# Designing a minibinder for a bacterial CENP-V/GFA domain protein

The target is a bacterial protein containing a CENP-V/GFA domain, and the sequence used here may cover only that domain.

Target: MEGGCACGAVRYRLTSGPMIVHCCHCRDCQRQTGSGFVVNALIETDRIVVASGAPEPTRMPTDSGRVHDVYRCPRCRTALWSDYGARPALRFVRVGTLDEPVALPPDVHIFTRSKLPWVGLPEGARTFEVYYDMRKEWTPEALARRRAAVGDV

The site is built from loops, helices and a little strand, with many arginines and several aromatic side chains. Facing it is a helical minibinder of 92 residues, whose first helix supplies most of the interface.

Starting binder: GKTEAEIEALARELADLYLDQFIHEVQELGRIFKKKGSAEEIAKEAFKHQMKLLEDEEEDVLELVVKLMAKELRPELGKNIEKQFAKYLKKR

This is the structural model for those sequences.
Amino acid sequence: MEGGCACGAVRYRLTSGPMIVHCCHCRDCQRQTGSGFVVNALIETDRIVVASGAPEPTRMPTDSGRVHDVYRCPRCRTALWSDYGARPALRFVRVGTLDEPVALPPDVHIFTRSKLPWVGLPEGARTFEVYYDMRKEWTPEALARRRAAVGDV
Amino acid sequence: GKTEAEIEALARELADLYLDQFIHEVQELGRIFKKKGSAEEIAKEAFKHQMKLLEDEEEDVLELVVKLMAKELRPELGKNIEKQFAKYLKKR
Repeated sequence: MEGGCACGAVRYRLTSGPMIVHCCHCRDCQRQTGSGFVVNALIETDRIVVASGAPEPTRMPTDSGRVHDVYRCPRCRTALWSDYGARPALRFVRVGTLDEPVALPPDVHIFTRSKLPWVGLPEGARTFEVYYDMRKEWTPEALARRRAAVGDV
Repeated sequence: GKTEAEIEALARELADLYLDQFIHEVQELGRIFKKKGSAEEIAKEAFKHQMKLLEDEEEDVLELVVKLMAKELRPELGKNIEKQFAKYLKKR
């Protein structure tokens, strides 16, 4: 799966499918993007191959004290992925920057308690007012991938 | 019952899995409260959801999960989730 920023300076490729795809309706996602939600694909960092350009981290303030870096094109500032929670081995890739974003529909909608009223949820969507239980919503394969990527904690 | 090593291994895995969700909710509550919310208010609300997800785990596992997660947070927030856990134990 290939993608890139709006101006073409950064091009990347995902070497596999993600562990899970979130549509996040939280107020922080709304503020960061100026939109109603963000669709993020959670994947191991080493499964993102940058073909051209060099995404640049922007350090976001956090209430938790854990690092949140948003990686952006240095030319046009399109957000491509984030490190959310000081996880160097994991990235939340912005699905909207893929060439064919329809390939990665959301598995879940989270933080729907903050969803803007004019945004409709798909019929039959799995939705959560805050978050889901990872042990119920992640496949055993996805959990094993995450464990291997983050290692001992 | 579980051995001490099994309790520690399980608690470390659970703390790791649920830390990222917890910090995400803390960030959202910070936006909702518009910085006038205290660390106590944020901890209380986020803790409620966290404990619902883990309610079936044994007390010694939960105690270690809470301690491990508190260490990963700024100090005031960490102290407040430990305080909320003490209240949770009294109701259980």

All structures here are computed, and each mutation's effect is inferred from those predictions rather than measured. Each round starts from the best design so far.

## Round 1: R31I

What happens when isoleucine replaces an arginine in the binder's first helix? Computed binding is about the same, and the mutation is left behind. The binder's Arg31 forms a salt bridge with target Asp28 but also lies near the target's own Arg31. Isoleucine still touches target Arg27 and Asp28 while shedding both attraction and repulsion, which may cancel.

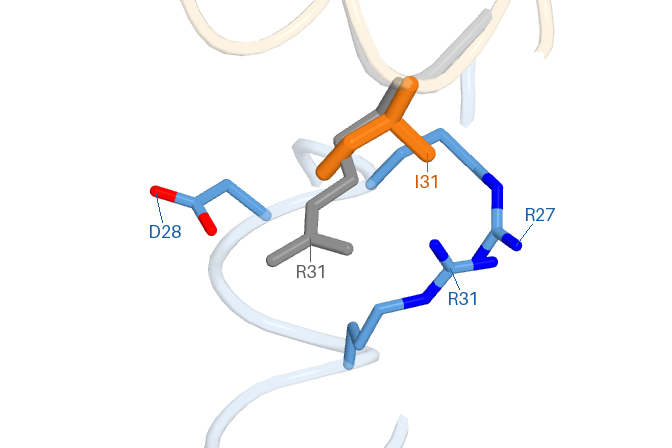
R31I beside target Arg27, Asp28 and Arg31, with the old side chain gray, the new one orange and target residues blue. In every panel, a dashed line is a polar contact in that particular model; a bond that most other predictions lack is treated as absent in the text.

## Round 2: I23A+R74K

How about a smaller side chain in helix 1, together with lysine for arginine in a loop? The predicted effect is positive, and this becomes the best design so far. Binder Ile23 touches target Ser64, Arg66 and Tyr84, whereas alanine keeps only Arg66. Binder Lys74 preserves the backbone pairing with target Ser64, moves a hydrogen bond from the backbone of Asp63 to that of Thr62, and reaches Gly65.

Meanwhile, binder Asp20 trades its salt bridge with target Arg146 for one with Arg66. The target's loop may fit more comfortably now, though neither mutation can be credited alone.

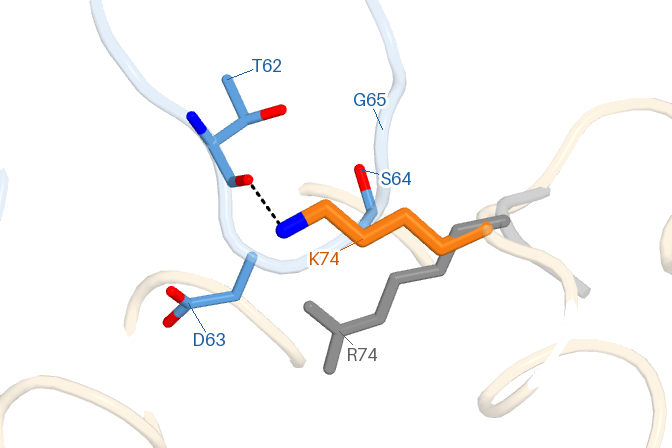
R74K with target Thr62, Asp63, Ser64 and Gly65.

## Round 3: R12S+K74L

Can the binder spare the positive charges at these helix 1 and loop positions? Computed binding goes down. Serine loses Arg12's contact with target Val153. Leucine keeps the backbone pairing with target Ser64, but lacks the amino group of Lys74 and loses the hydrogen bond to Thr62. Either loss could be responsible.

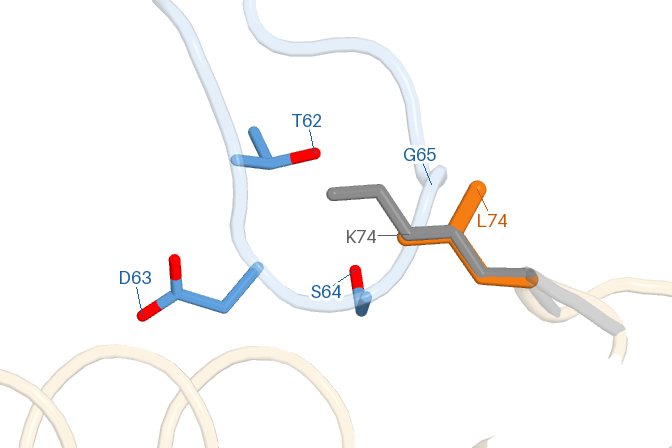
K74L with target Thr62, Asp63, Ser64 and Gly65.

## Round 4: L19V

Does shortening a leucine in helix 1 matter? It is predicted to be harmless but brings no gain, so Leu19 stays. Both side chains rest against target Arg66, suggesting that either hydrophobic shape serves here.

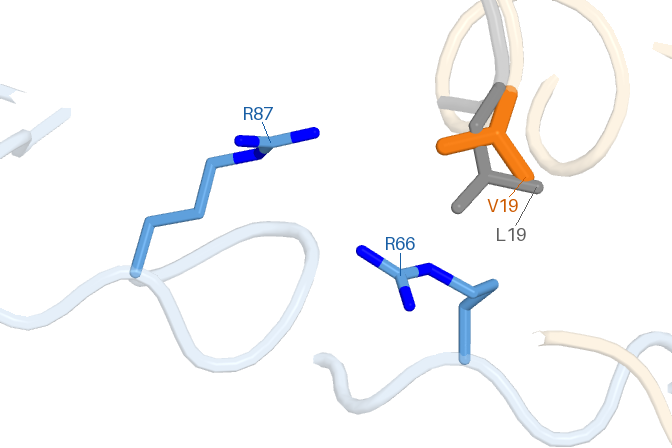
L19V with target Arg66 and Arg87.

## Round 5: Y18M+A23R

What if helix 1 exchanges a tyrosine for methionine and an alanine for arginine? The result is a much poorer predicted binder. Binder Tyr18 hydrogen-bonds to target Asp133 and Arg135, while methionine, with no hydroxyl, finds no lasting contact. Arg23 reaches target Tyr84 but brings positive charge beside Arg66, and binder Asp20 loses its bridge to that arginine. Lost hydrogen bonds and charge crowding are both plausible causes.

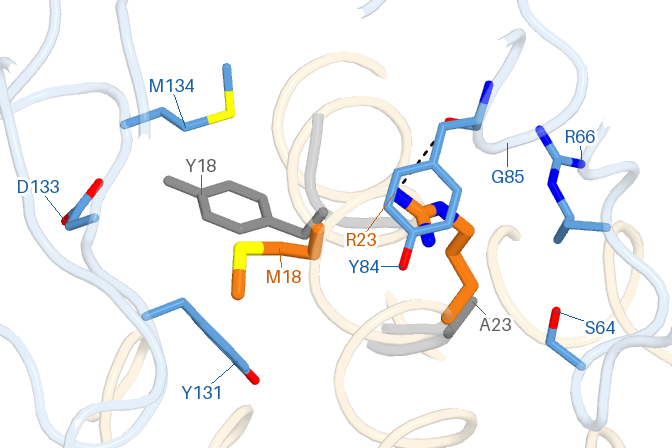
Y18M+A23R with target residues including Arg66, Tyr84, Asp133 and Met134.

## Round 6: L14E+D20Q

Suppose helix 1 gains an acid at position 14 and gives one up at 20: what follows? Computed binding drops sharply. Glu14 turns leucine's contact with target Arg135 into a salt bridge. Neutral Gln20, however, forfeits Asp20's bridges to target Arg66 and Arg87, instead meeting Phe92 and the backbone of Tyr84. Binder Asp16 also loses backbone hydrogen bonds involving target Arg87 and Arg146. The new bridge apparently cannot compensate, though the two mutations are not separated here.

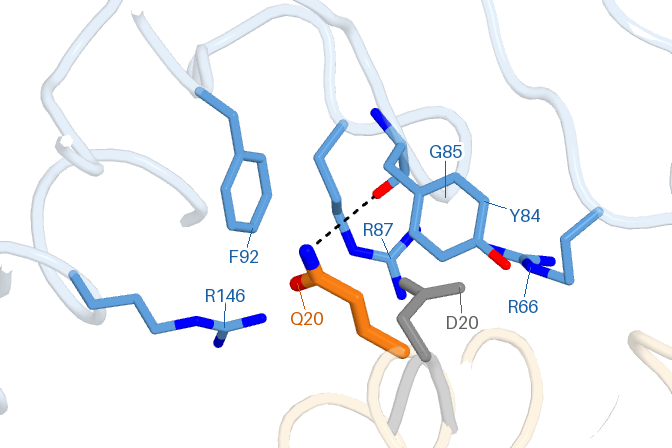
D20Q with target residues including Arg66, Tyr84, Arg87 and Phe92.

## Round 7: R12I+Q27R

What comes of moving an arginine from position 12 to position 27 of helix 1? The pair is predicted to be harmful. Isoleucine, like serine earlier, loses target Val153. The binder's new Arg27 bridges to target Asp28 and touches His68, but gives up glutamine's hydrogen bond to the Asp63 backbone. Both replacements of Arg12 accompany a decline, hinting that its reach matters, but neither comes alone.

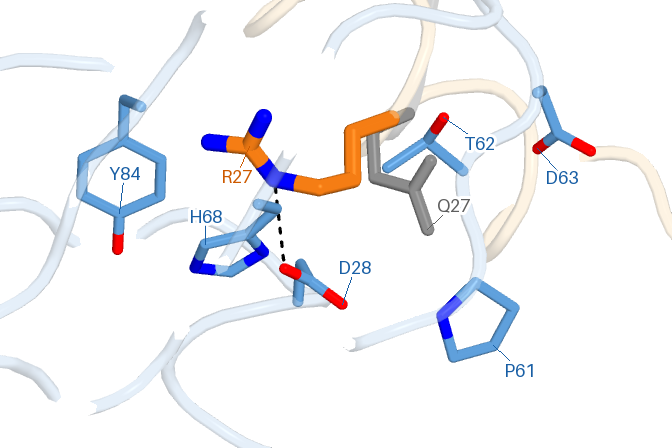
Q27R with target residues including Asp28, Asp63 and His68.

## Round 8: D20S

Will serine do in place of the binder's Asp20? On its own, this mutation has a negative predicted effect. Serine offers a hydrogen bond to target Arg87 where aspartate forms salt bridges with Arg66 and Arg87. Together with the glutamine variant, this suggests that negative charge is what suits the spot between these arginines.

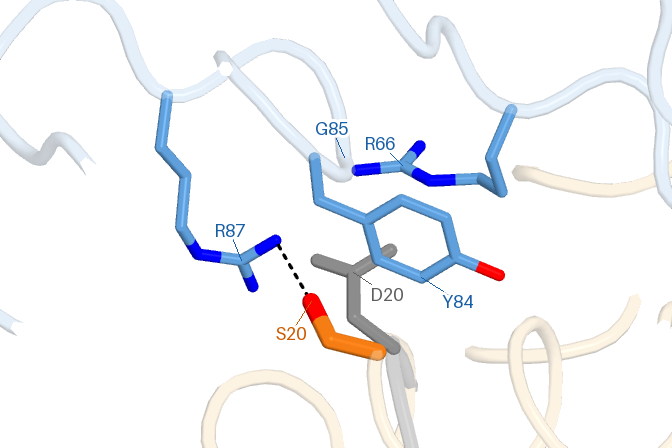
D20S with target Arg66, Tyr84, Gly85 and Arg87.

## Round 9: L29I+L73Q

How does the binder fare with isoleucine in helix 1 and glutamine in a loop, each replacing leucine? Computed binding falls. Position 29 loses its faint contact with target Arg113, and binder Glu28 loses its salt bridge to the same residue. Leu73 lies against target Arg66, whereas polar glutamine only grazes Ser64. The surroundings of either arginine may have suffered.

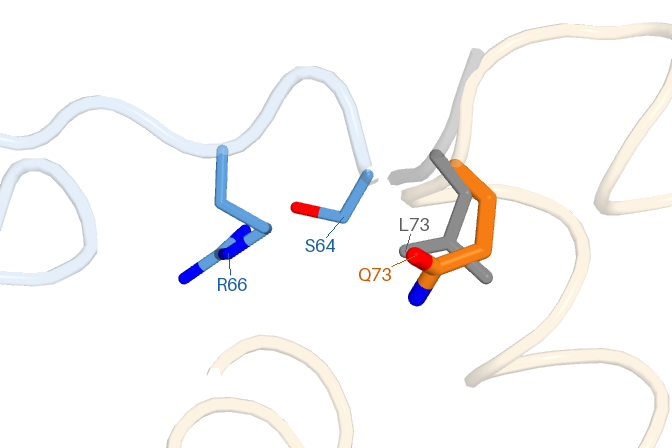
L73Q with target Ser64 and Arg66.

## Round 10: L17V

Is valine enough at position 17 of helix 1? This version is a poorer predicted binder. Leu17 spans target Met134 and Arg146, but the shorter valine reaches only Met134. Leucine's extra length probably fills useful space.

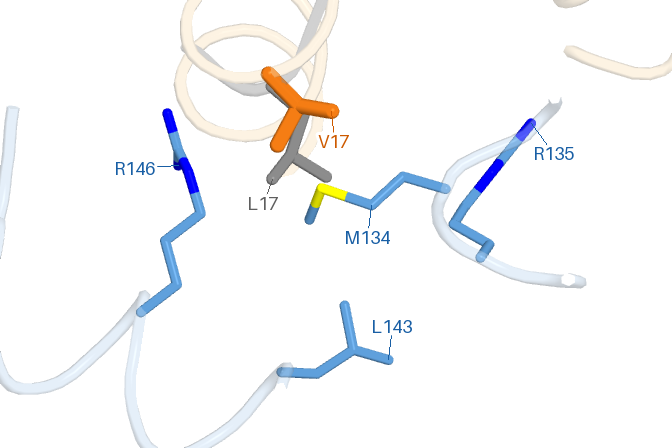
L17V with target Met134, Arg135, Leu143 and Arg146.

## Round 11: E25D

What does shortening an acid in helix 1 by one carbon do? Computed binding goes up, and the mutation joins the best design so far. Asp25 retains glutamate's salt bridge with target Arg113 and its contacts with Phe111 and Val130, and adds Tyr131.

Elsewhere, binder Tyr18 and Gln21 engage target Met134, while Tyr18 loses its hydrogen bond to Arg135 and binder Asp20 and His24 lose contacts with Tyr84. The shorter acid may let the helix settle more snugly against this part of the site.

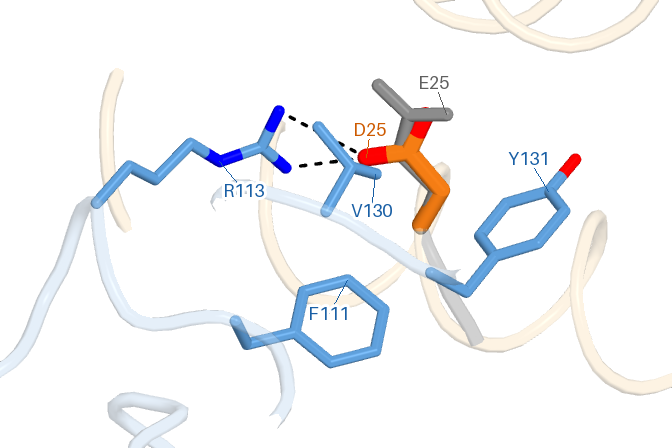
E25D with target Phe111, Arg113, Val130 and Tyr131.

## Round 12: L17E+K90A

What about glutamate at position 17, with alanine replacing a lysine in helix 4? The predicted effect is negative. Leu17 now touches target Met134, Arg135 and Arg146. Glutamate keeps Met134 and bridges to Arg135 but, like valine, loses Arg146. Neither residue at binder position 90 holds a contact with the target, so position 17 is the likelier cause.

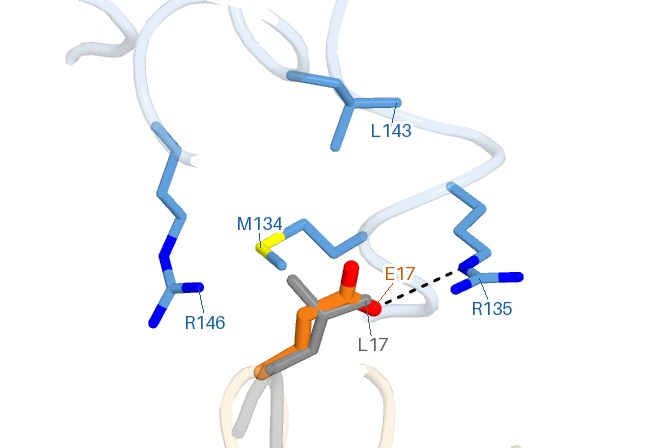
L17E with target Met134, Arg135, Leu143 and Arg146.

## Round 13: F22K+L53E

Can charged residues replace hydrophobic ones in helices 1 and 2? The combination is predicted to be very harmful. Lysine loses Phe22's slight touch on target Tyr131. Binder Leu53 lies along target Tyr131, Tyr132 and Asp133, and glutamate loses Tyr131 while placing an acid beside Asp133. Repulsion or disturbed packing between the binder's helices could contribute, and the share of each mutation is unknown.

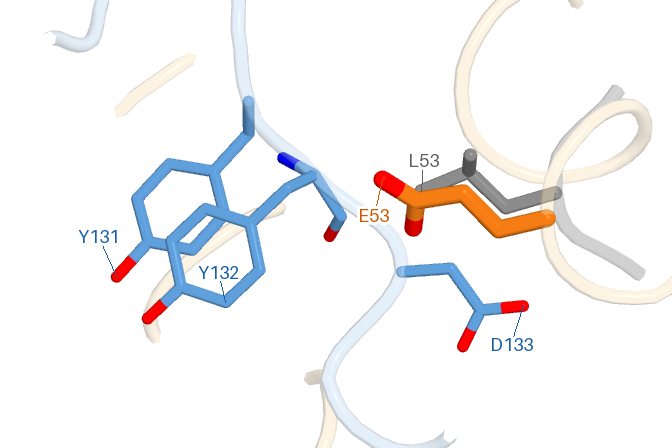
L53E with target Tyr131, Tyr132 and Asp133.

## Round 14: R31I

Does this mutation behave differently now that the binder carries three others? Computed binding is again essentially unchanged, and arginine stays. Isoleucine touches target Arg27, Asp28 and Arg31, removing the salt bridge along with the like-charge encounter. Binder Glu28 regains a bridge to target Arg113, while binder Gln27 loses a hydrogen bond to Asp28. The exchanges seem to balance.

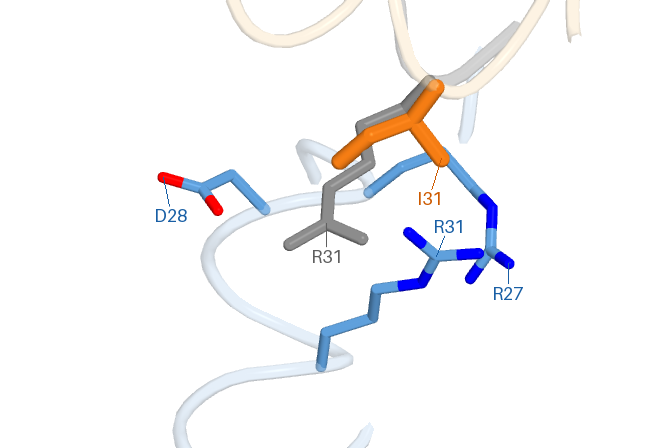
R31I with target Arg27, Asp28 and Arg31.

## Round 15: F22L

Can leucine stand in for phenylalanine in helix 1? Computed binding declines. Both residues merely brush target Tyr131, so direct contacts do not explain it. Binder Tyr18 and Gln21 do lose interactions with target Met134, which suggests that the ring helps position its neighbours. That would also fit the lysine variant.

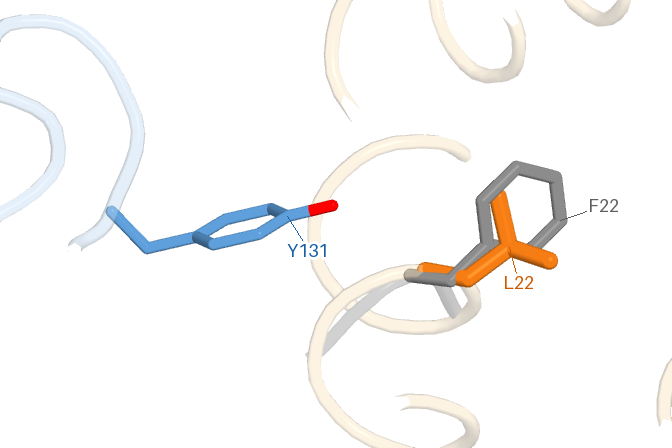
F22L with target Tyr131.

## What the target asks of a binder

The best design overall is I23A+E25D+R74K, a better predicted binder than the start, with a confidently modelled interface.

Final binder: GKTEAEIEALARELADLYLDQFAHDVQELGRIFKKKGSAEEIAKEAFKHQMKLLEDEEEDVLELVVKLMAKELKPELGKNIEKQFAKYLKKR

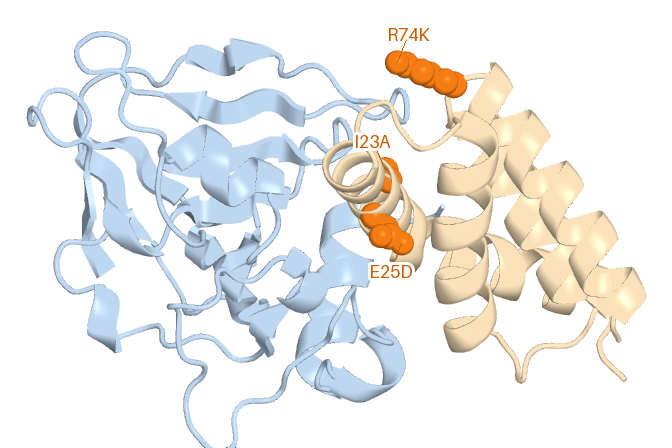
The final complex, with the target pale blue, the binder pale orange and the side chains that differ from the start as orange spheres.

The predictions favor a long helix that presents acids to the target's arginines. The evidence is clearest for binder Asp20, between target Arg66 and Arg87, and Asp25, where the shorter acid is preferred beside Arg113. Binder Glu13, Asp16 and Glu57 also form salt bridges, but are untested.

Among the acids, the predictions favor leucine at binder position 17, reaching from target Met134 to Arg146, and an aromatic ring at 22. Paired mutations give weaker support to a small residue at 23, lysine at 74 against the target's Thr62 to Gly65 loop, and keeping Arg12, Tyr18, Gln27, Leu53 and Leu73. Positions 19 and 31 tolerate the hydrophobic replacements tried.

The changes to avoid, by these predictions, are neutralizing Asp20, shrinking Leu17 or Phe22, and probably putting like charges beside target Arg66 or Asp133. A new salt bridge is no guarantee of better predicted binding when it displaces an existing contact.